The target is Bsl4628, a bacterial protein, and the sequence used here may represent just one domain of it.

Target sequence: MHDVREKQREARRKIIRQWAKLPKDKRQSMEGISEFARTAAQQNEKAFVRSRRDPHEKIMGWLLPRAHL

The site is mostly helical. One helical stretch of the target supplies M30, E31, S34, E35 and R38, and another supplies H56, E57, M60, G61, L64 and P65. Loops add S29, R53, D54, H68 and L69. The binder is a nanobody, whose loops CDR1, CDR2 and CDR3 all reach the site, along with part of its framework.

Starting nanobody: QVQLQESGGGLVQAGGSLRLSCAASERTDNILLMGWYRQAPGKEREFVATISGSGNLFYADSVKGRFTISRDNAKNTVYLQMNSLKPEDTAVYYCAALVRRGGIARDYWGQGTQVTVSS

Numbering is sequential along each chain and follows no antibody scheme. None of these nanobodies has been made or assayed, so every structure and effect on binding is a computed prediction. Each variant is compared with the baseline, the best design up to that point.

## Variant 1: S54G

Q: What does S54G, in the binder's CDR2, do to the starting design?

A: The model finds it about as likely to bind, so the baseline stays. S54 forms a hydrogen bond with target E57, and G54 bonds to the same residue through its backbone. That replacement may be why the hydroxyl is not missed.

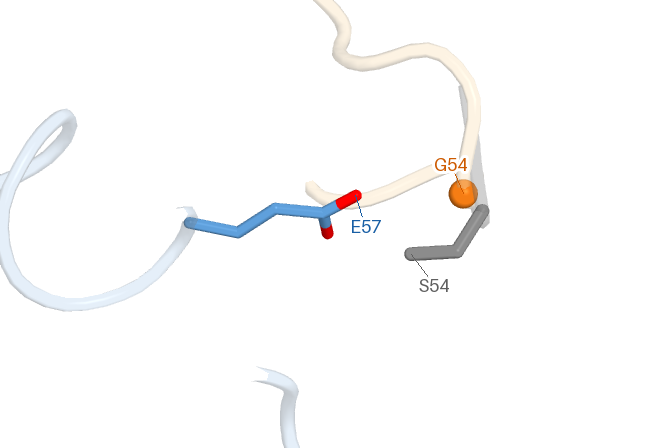
S54G beside target E57, with the old side chain in gray, the new residue in orange and the target in blue. Each close-up shows one of several predicted models, with close polar atoms joined by dashes; only those that persist from model to model count as bonds in the text.

## Variant 2: D107K

Q: How does the binder respond to the charge reversal D107K in CDR3?

A: It becomes less likely to bind, by the model, and aspartate is kept. D107 lies against target S29 and M30 and hydrogen-bonds to the backbone of M30 and E31. With lysine, the complex cannot be placed reliably. A carboxylate can accept bonds from exposed backbone NH groups at the start of a helix, and lysine cannot, which probably explains the loss.

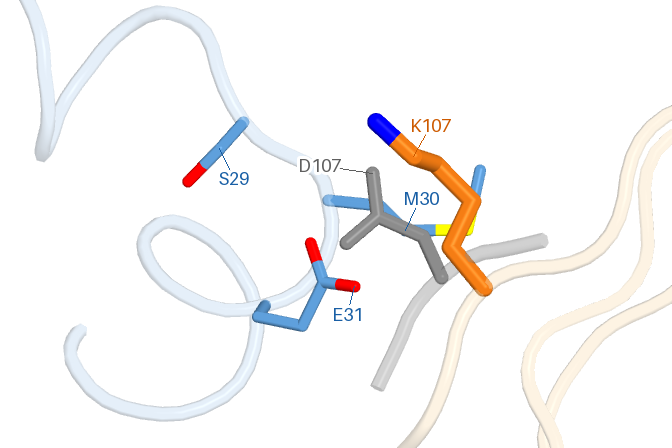
D107K with target S29, M30 and E31.

## Variant 3: R106I

Q: What happens when R106I puts a branched hydrocarbon side chain into CDR3?

A: Predicted binding is less likely, and the substitution is dropped. R106 only grazes target E31, and the isoleucine variant has no dependable binding arrangement. Arginine might offer some attraction to that acidic residue, but so faint a contact does not settle the cause.

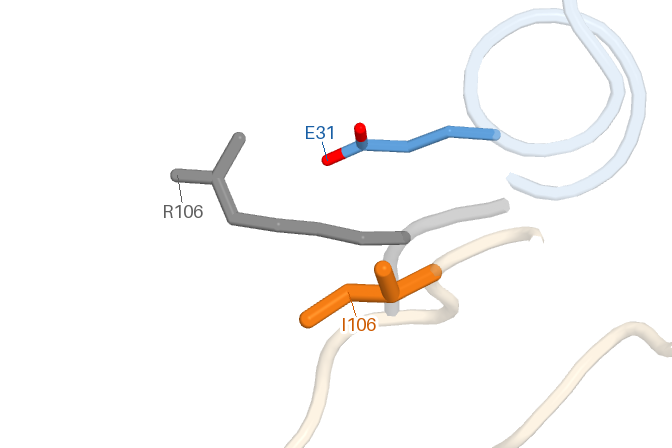
R106I near target E31.

## Variant 4: L98H

Q: How does histidine compare with leucine in the CDR3 substitution L98H?

A: The model rates the variant less likely to bind, so leucine remains. L98 rests against target M30 and E31, whereas the histidine variant's position on the target is uncertain. A polar ring is plausibly a poorer partner than leucine for the greasy side chain of methionine.

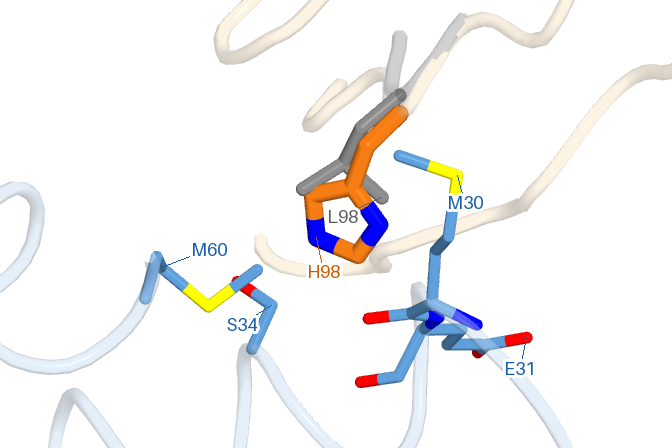
L98H, laid onto the earlier design's pose, with target M30, E31, S34 and M60.

## Variant 5: N56Y

Q: What follows when N56Y brings an aromatic ring into CDR2?

A: This variant is more likely to bind, by the model, and becomes the baseline. N56 touches target R53 and hydrogen-bonds to target E57. Y56 keeps the R53 contact and gives up the bond. A broad ring may cover arginine's long side chain better than a small amide does, enough to outweigh that loss.

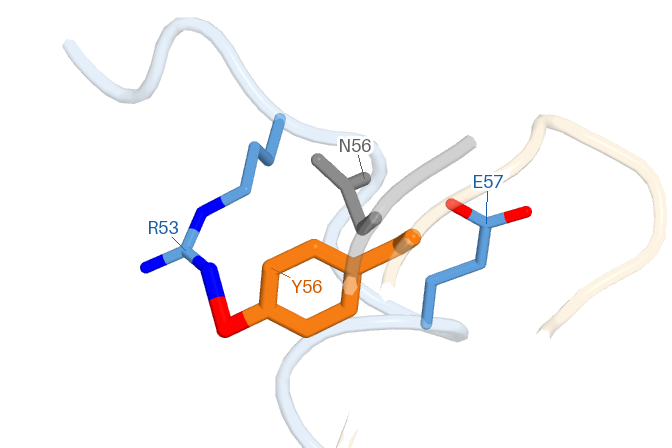
N56Y with target R53 and E57.

## Variant 6: A105G

Q: With Y56 in place, what is the effect of A105G in CDR3?

A: The computed likelihood of binding is essentially unchanged, and the baseline keeps alanine. Both residues make only glancing contact with target E31, so the methyl group appears to contribute little to this interface.

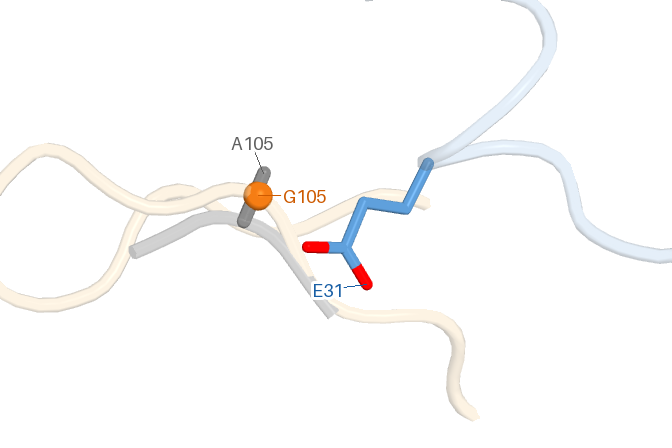
A105G near target E31.

## Variant 7: L32E

Q: What comes of adding a negative charge to CDR1 with L32E?

A: Binding becomes more likely in the model, and E32 is carried forward. L32 has no lasting contact with the target, while E32 forms a hydrogen bond with target S34 and a salt bridge with target R38. Next door, binder L33 picks up contact with target M30 and L64, although binder S52 loses its bond to target E57. The gain probably comes from giving an idle position polar partners that match its charge and reach.

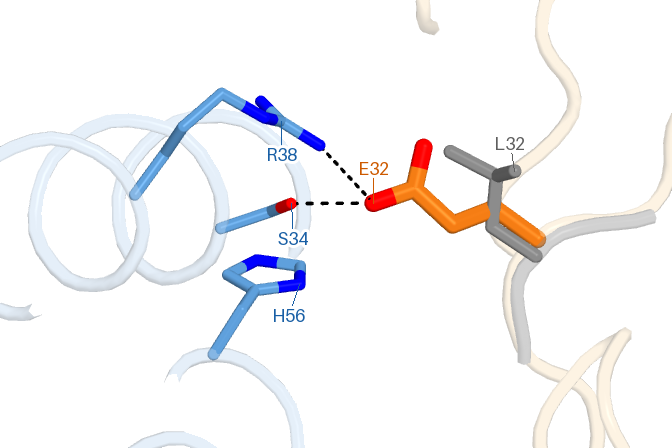
L32E with target S34, R38 and H56.

## Variant 8: L98K

Q: How does the design fare with a lysine in CDR3, through L98K?

A: By the model it is far less likely to bind, and the baseline holds. Leucine's fit against target M30 and E31 gives way to a complex with no trustworthy geometry. Although target E31 and E35 are acidic, the cost of burying a charge beside methionine seems to exceed any attraction to them.

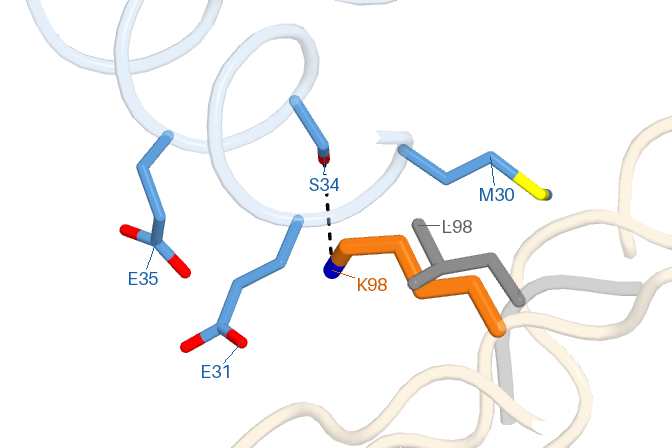
L98K with target M30, E31, S34 and E35.

## Variant 9: D107Y

Q: What does exchanging an acid for an aromatic residue, D107Y, do in CDR3?

A: It leaves the nanobody far less likely to bind, according to the model, so D107 stays. Aspartate sits by target S29 and bonds to the backbone of target M30 and E31, while the tyrosine variant cannot be positioned with confidence. Tyrosine has a hydroxyl, but it is neutral and carried on a long ring, presumably a poor stand-in for a compact carboxylate.

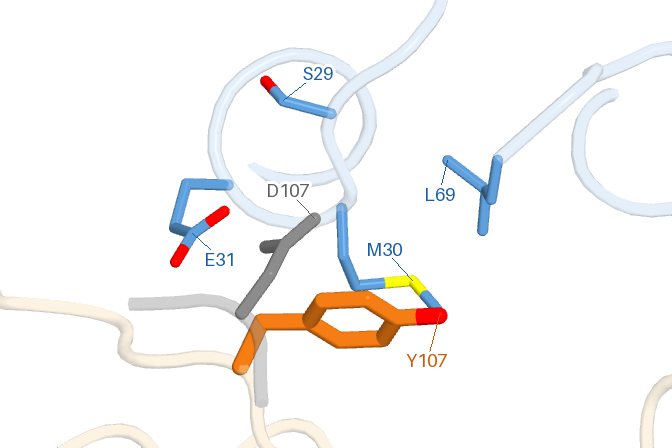
D107Y with target S29, M30, E31 and L69.

## Variant 10: Y108Q

Q: What is the result of Y108Q, which trades a CDR3 ring for an amide?

A: The variant and the baseline are about equally likely to bind in the model, and tyrosine is retained. Neither residue holds a contact with the target, which fits the neutral result. Binder S52 recovers its hydrogen bond to target E57, with no evident benefit.

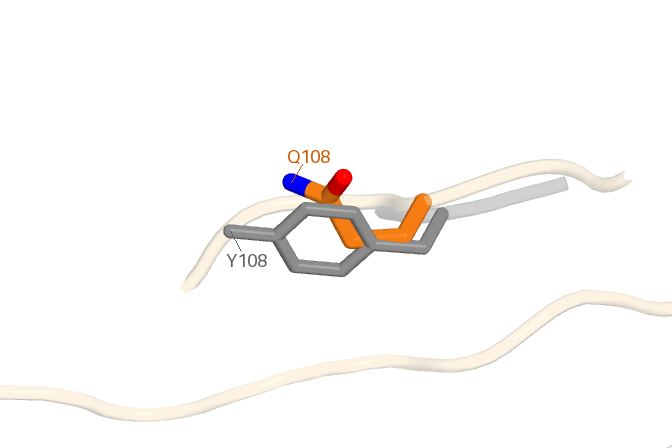
Y108Q, with no target residue near enough to be drawn.

## Variant 11: L98W

Q: How does a larger hydrophobic residue perform in CDR3, with L98W?

A: The model judges binding far less likely, and the substitution is rejected. L98 meets target M30 and E31, whereas W98 meets M30 and S34. Around it, binder L33 and A96 lose touch with target M30, and binder D107 with target S29. The bulky ring appears to wedge its neighbours away, suggesting that size matters here as well as hydrophobicity.

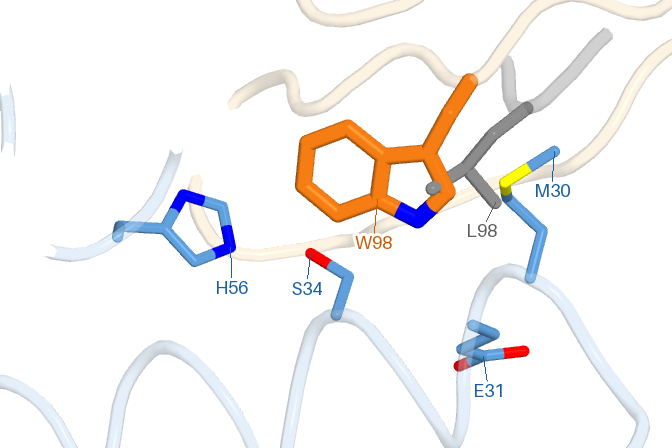
L98W with target M30, E31, S34 and H56.

## Variant 12: F58H

Q: What changes when F58H swaps one ring for another in CDR2?

A: The nanobody is predicted to be more likely to bind, and H58 joins the baseline. F58 lies against target E57 and G61. H58 stays against G61 and adds a hydrogen bond to the backbone of E57. Binder T50 also gains contact with target L64, and binder S52 bonds to target E57 again. Histidine may suit this spot because it is flat enough to lie over a glycine yet offers a polar group that phenylalanine lacks.

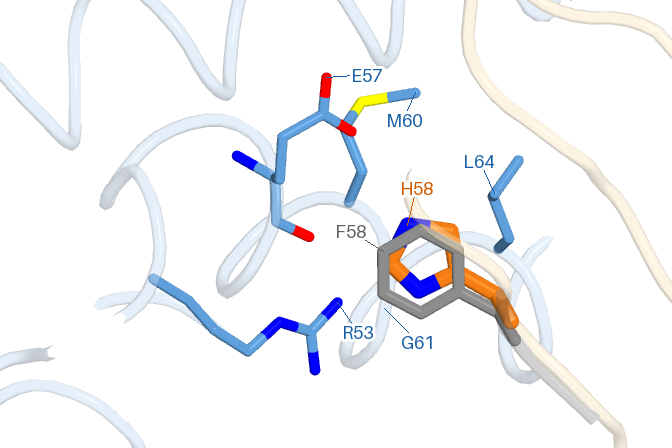
F58H with target R53, E57, M60, G61 and L64.

## Variant 13: R100W

Q: What happens when R100W replaces a positive charge in CDR3 with a large ring?

A: Binding is less likely, by the model, so arginine remains. R100 sits near the like charge of target R38, while W100 contacts target H56, E57, M60 and L64. However, binder S54 loses its hydrogen bond to target E57, and binder H58 loses its bond to that residue's backbone. Accommodating the ring may disturb CDR2 by more than the new contacts repay.

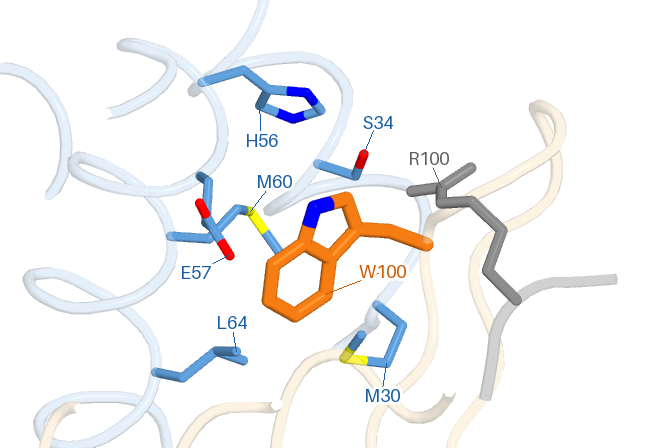
R100W, with the old binder laid onto the new pose, among target M30, S34, H56, E57, M60 and L64.

## Variant 14: A105G

Q: How does A105G in CDR3 fare on a baseline that now includes E32 and H58?

A: Here the model finds the variant more likely to bind, and G105 is adopted. Glycine, like alanine, merely brushes target E31, so the contacts do not explain the gain. Extra backbone freedom might help the loop settle, but the same substitution is neutral in variant 6, so any benefit seems to depend on the rest of the design.

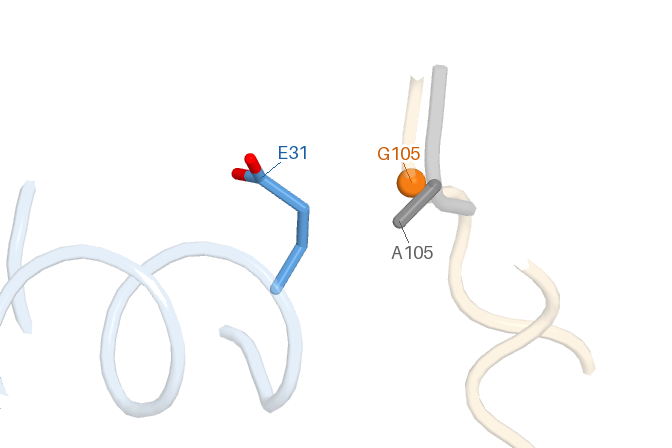
A105G beside target E31.

## Variant 15: S54G

Q: What does the CDR2 substitution S54G do in this updated baseline?

A: It makes no appreciable difference to the predicted chance of binding, and serine stays. S54 now only skims target E57, and G54 has no persistent contact. Binder H58 still bonds to target E57, though no longer to its backbone. As in variant 1, the serine side chain looks dispensable.

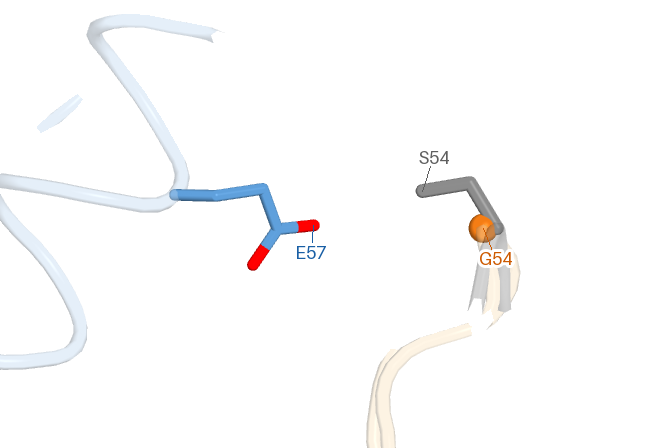
S54G near target E57.

## Variant 16: D107R

Q: What is the effect of placing arginine in CDR3 through D107R?

A: The variant is far less likely to bind, by the model, and is set aside. D107 nestles against target S29 and M30 and bonds to the backbone of M30 and E31, while arginine yields no reliable arrangement. Its side chain is long and donates hydrogen bonds. Taken with lysine and tyrosine, it suggests that this position needs a short acceptor.

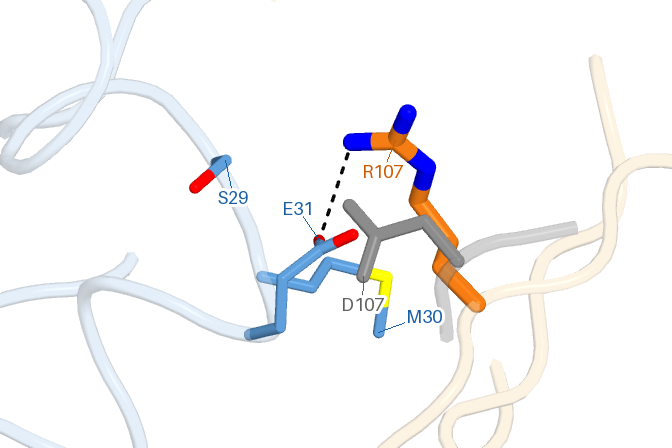
D107R with target S29, M30 and E31.

## Variant 17: L98Y

Q: How does L98Y, which gives CDR3 a ring bearing a hydroxyl, turn out?

A: In the model it is less likely to bind, and leucine is kept. Y98 preserves leucine's contacts with target M30 and E31, reaches S34 and E35, and hydrogen-bonds to E35. Binder R100 also gains contact with target E35 and R38. Against that, binder E32 comes near the like charge of target E35, binder L33 leaves target L64, and binder D107 leaves target S29. As with tryptophan, the larger residue seems to unsettle its surroundings.

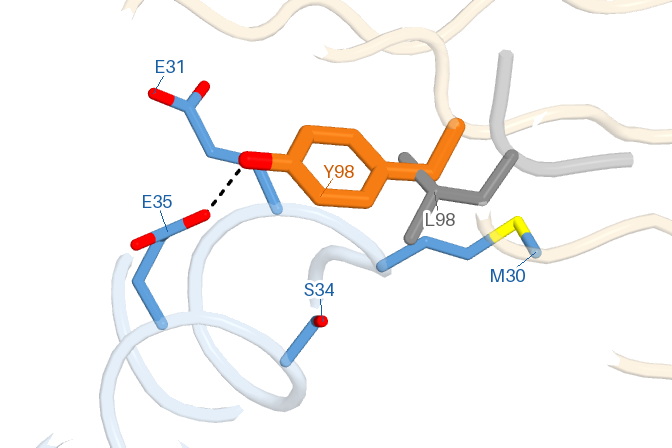
L98Y with target M30, E31, S34 and E35.

## The final design and what the target favors

The best design is variant 14, which carries L32E, N56Y, F58H and A105G. By the model it is far more likely to bind than the starting nanobody, and its interface is predicted with confidence.

Final nanobody: QVQLQESGGGLVQAGGSLRLSCAASERTDNIELMGWYRQAPGKEREFVATISGSGYLHYADSVKGRFTISRDNAKNTVYLQMNSLKPEDTAVYYCAALVRRGGIGRDYWGQGTQVTVSS

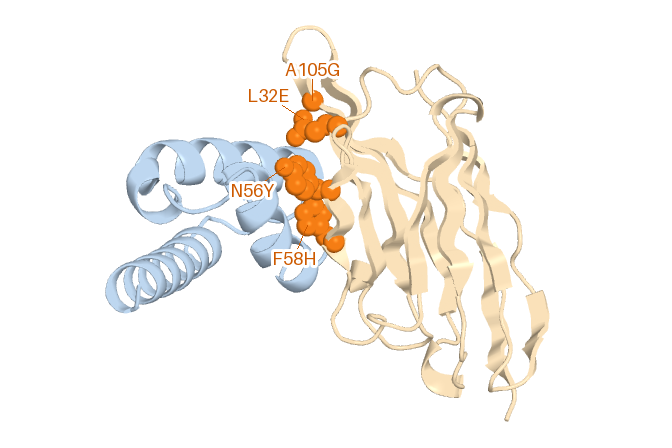
The whole final complex, with the target in pale blue, the binder in pale orange and the side chains that differ from the start as orange spheres.

The predictions most clearly favor a close fit around target M30 and E31. Binder position 107 does best with aspartate, which bonds to their backbone, and position 98 with leucine, which is nonpolar and moderate in size. Binder L33 and A96 complete the cover of M30. Further along that helix, glutamate at binder position 32 is favored opposite target S34 and R38.

On the other helical stretch, the predictions favor tyrosine at binder position 56, against target R53, D54 and E57, and histidine at position 58, bonded to the E57 backbone and lying over target M60 and G61. Binder F47 and T50 meet target L64, binder Y37 and W109 meet target L69, and binder E44 and S52 bond to target H68 and E57 respectively, though no variant probes these positions. Glycine at binder position 105 is favored only in the later background, while positions 54 and 108 tolerate the substitutions tried.

The model disfavors positive or aromatic residues at binder position 107, rings or lysine at 98, isoleucine at 106 and tryptophan at 100. Above all, it favors additions that leave the existing fit intact over bulky side chains that gain contacts at their neighbours' expense.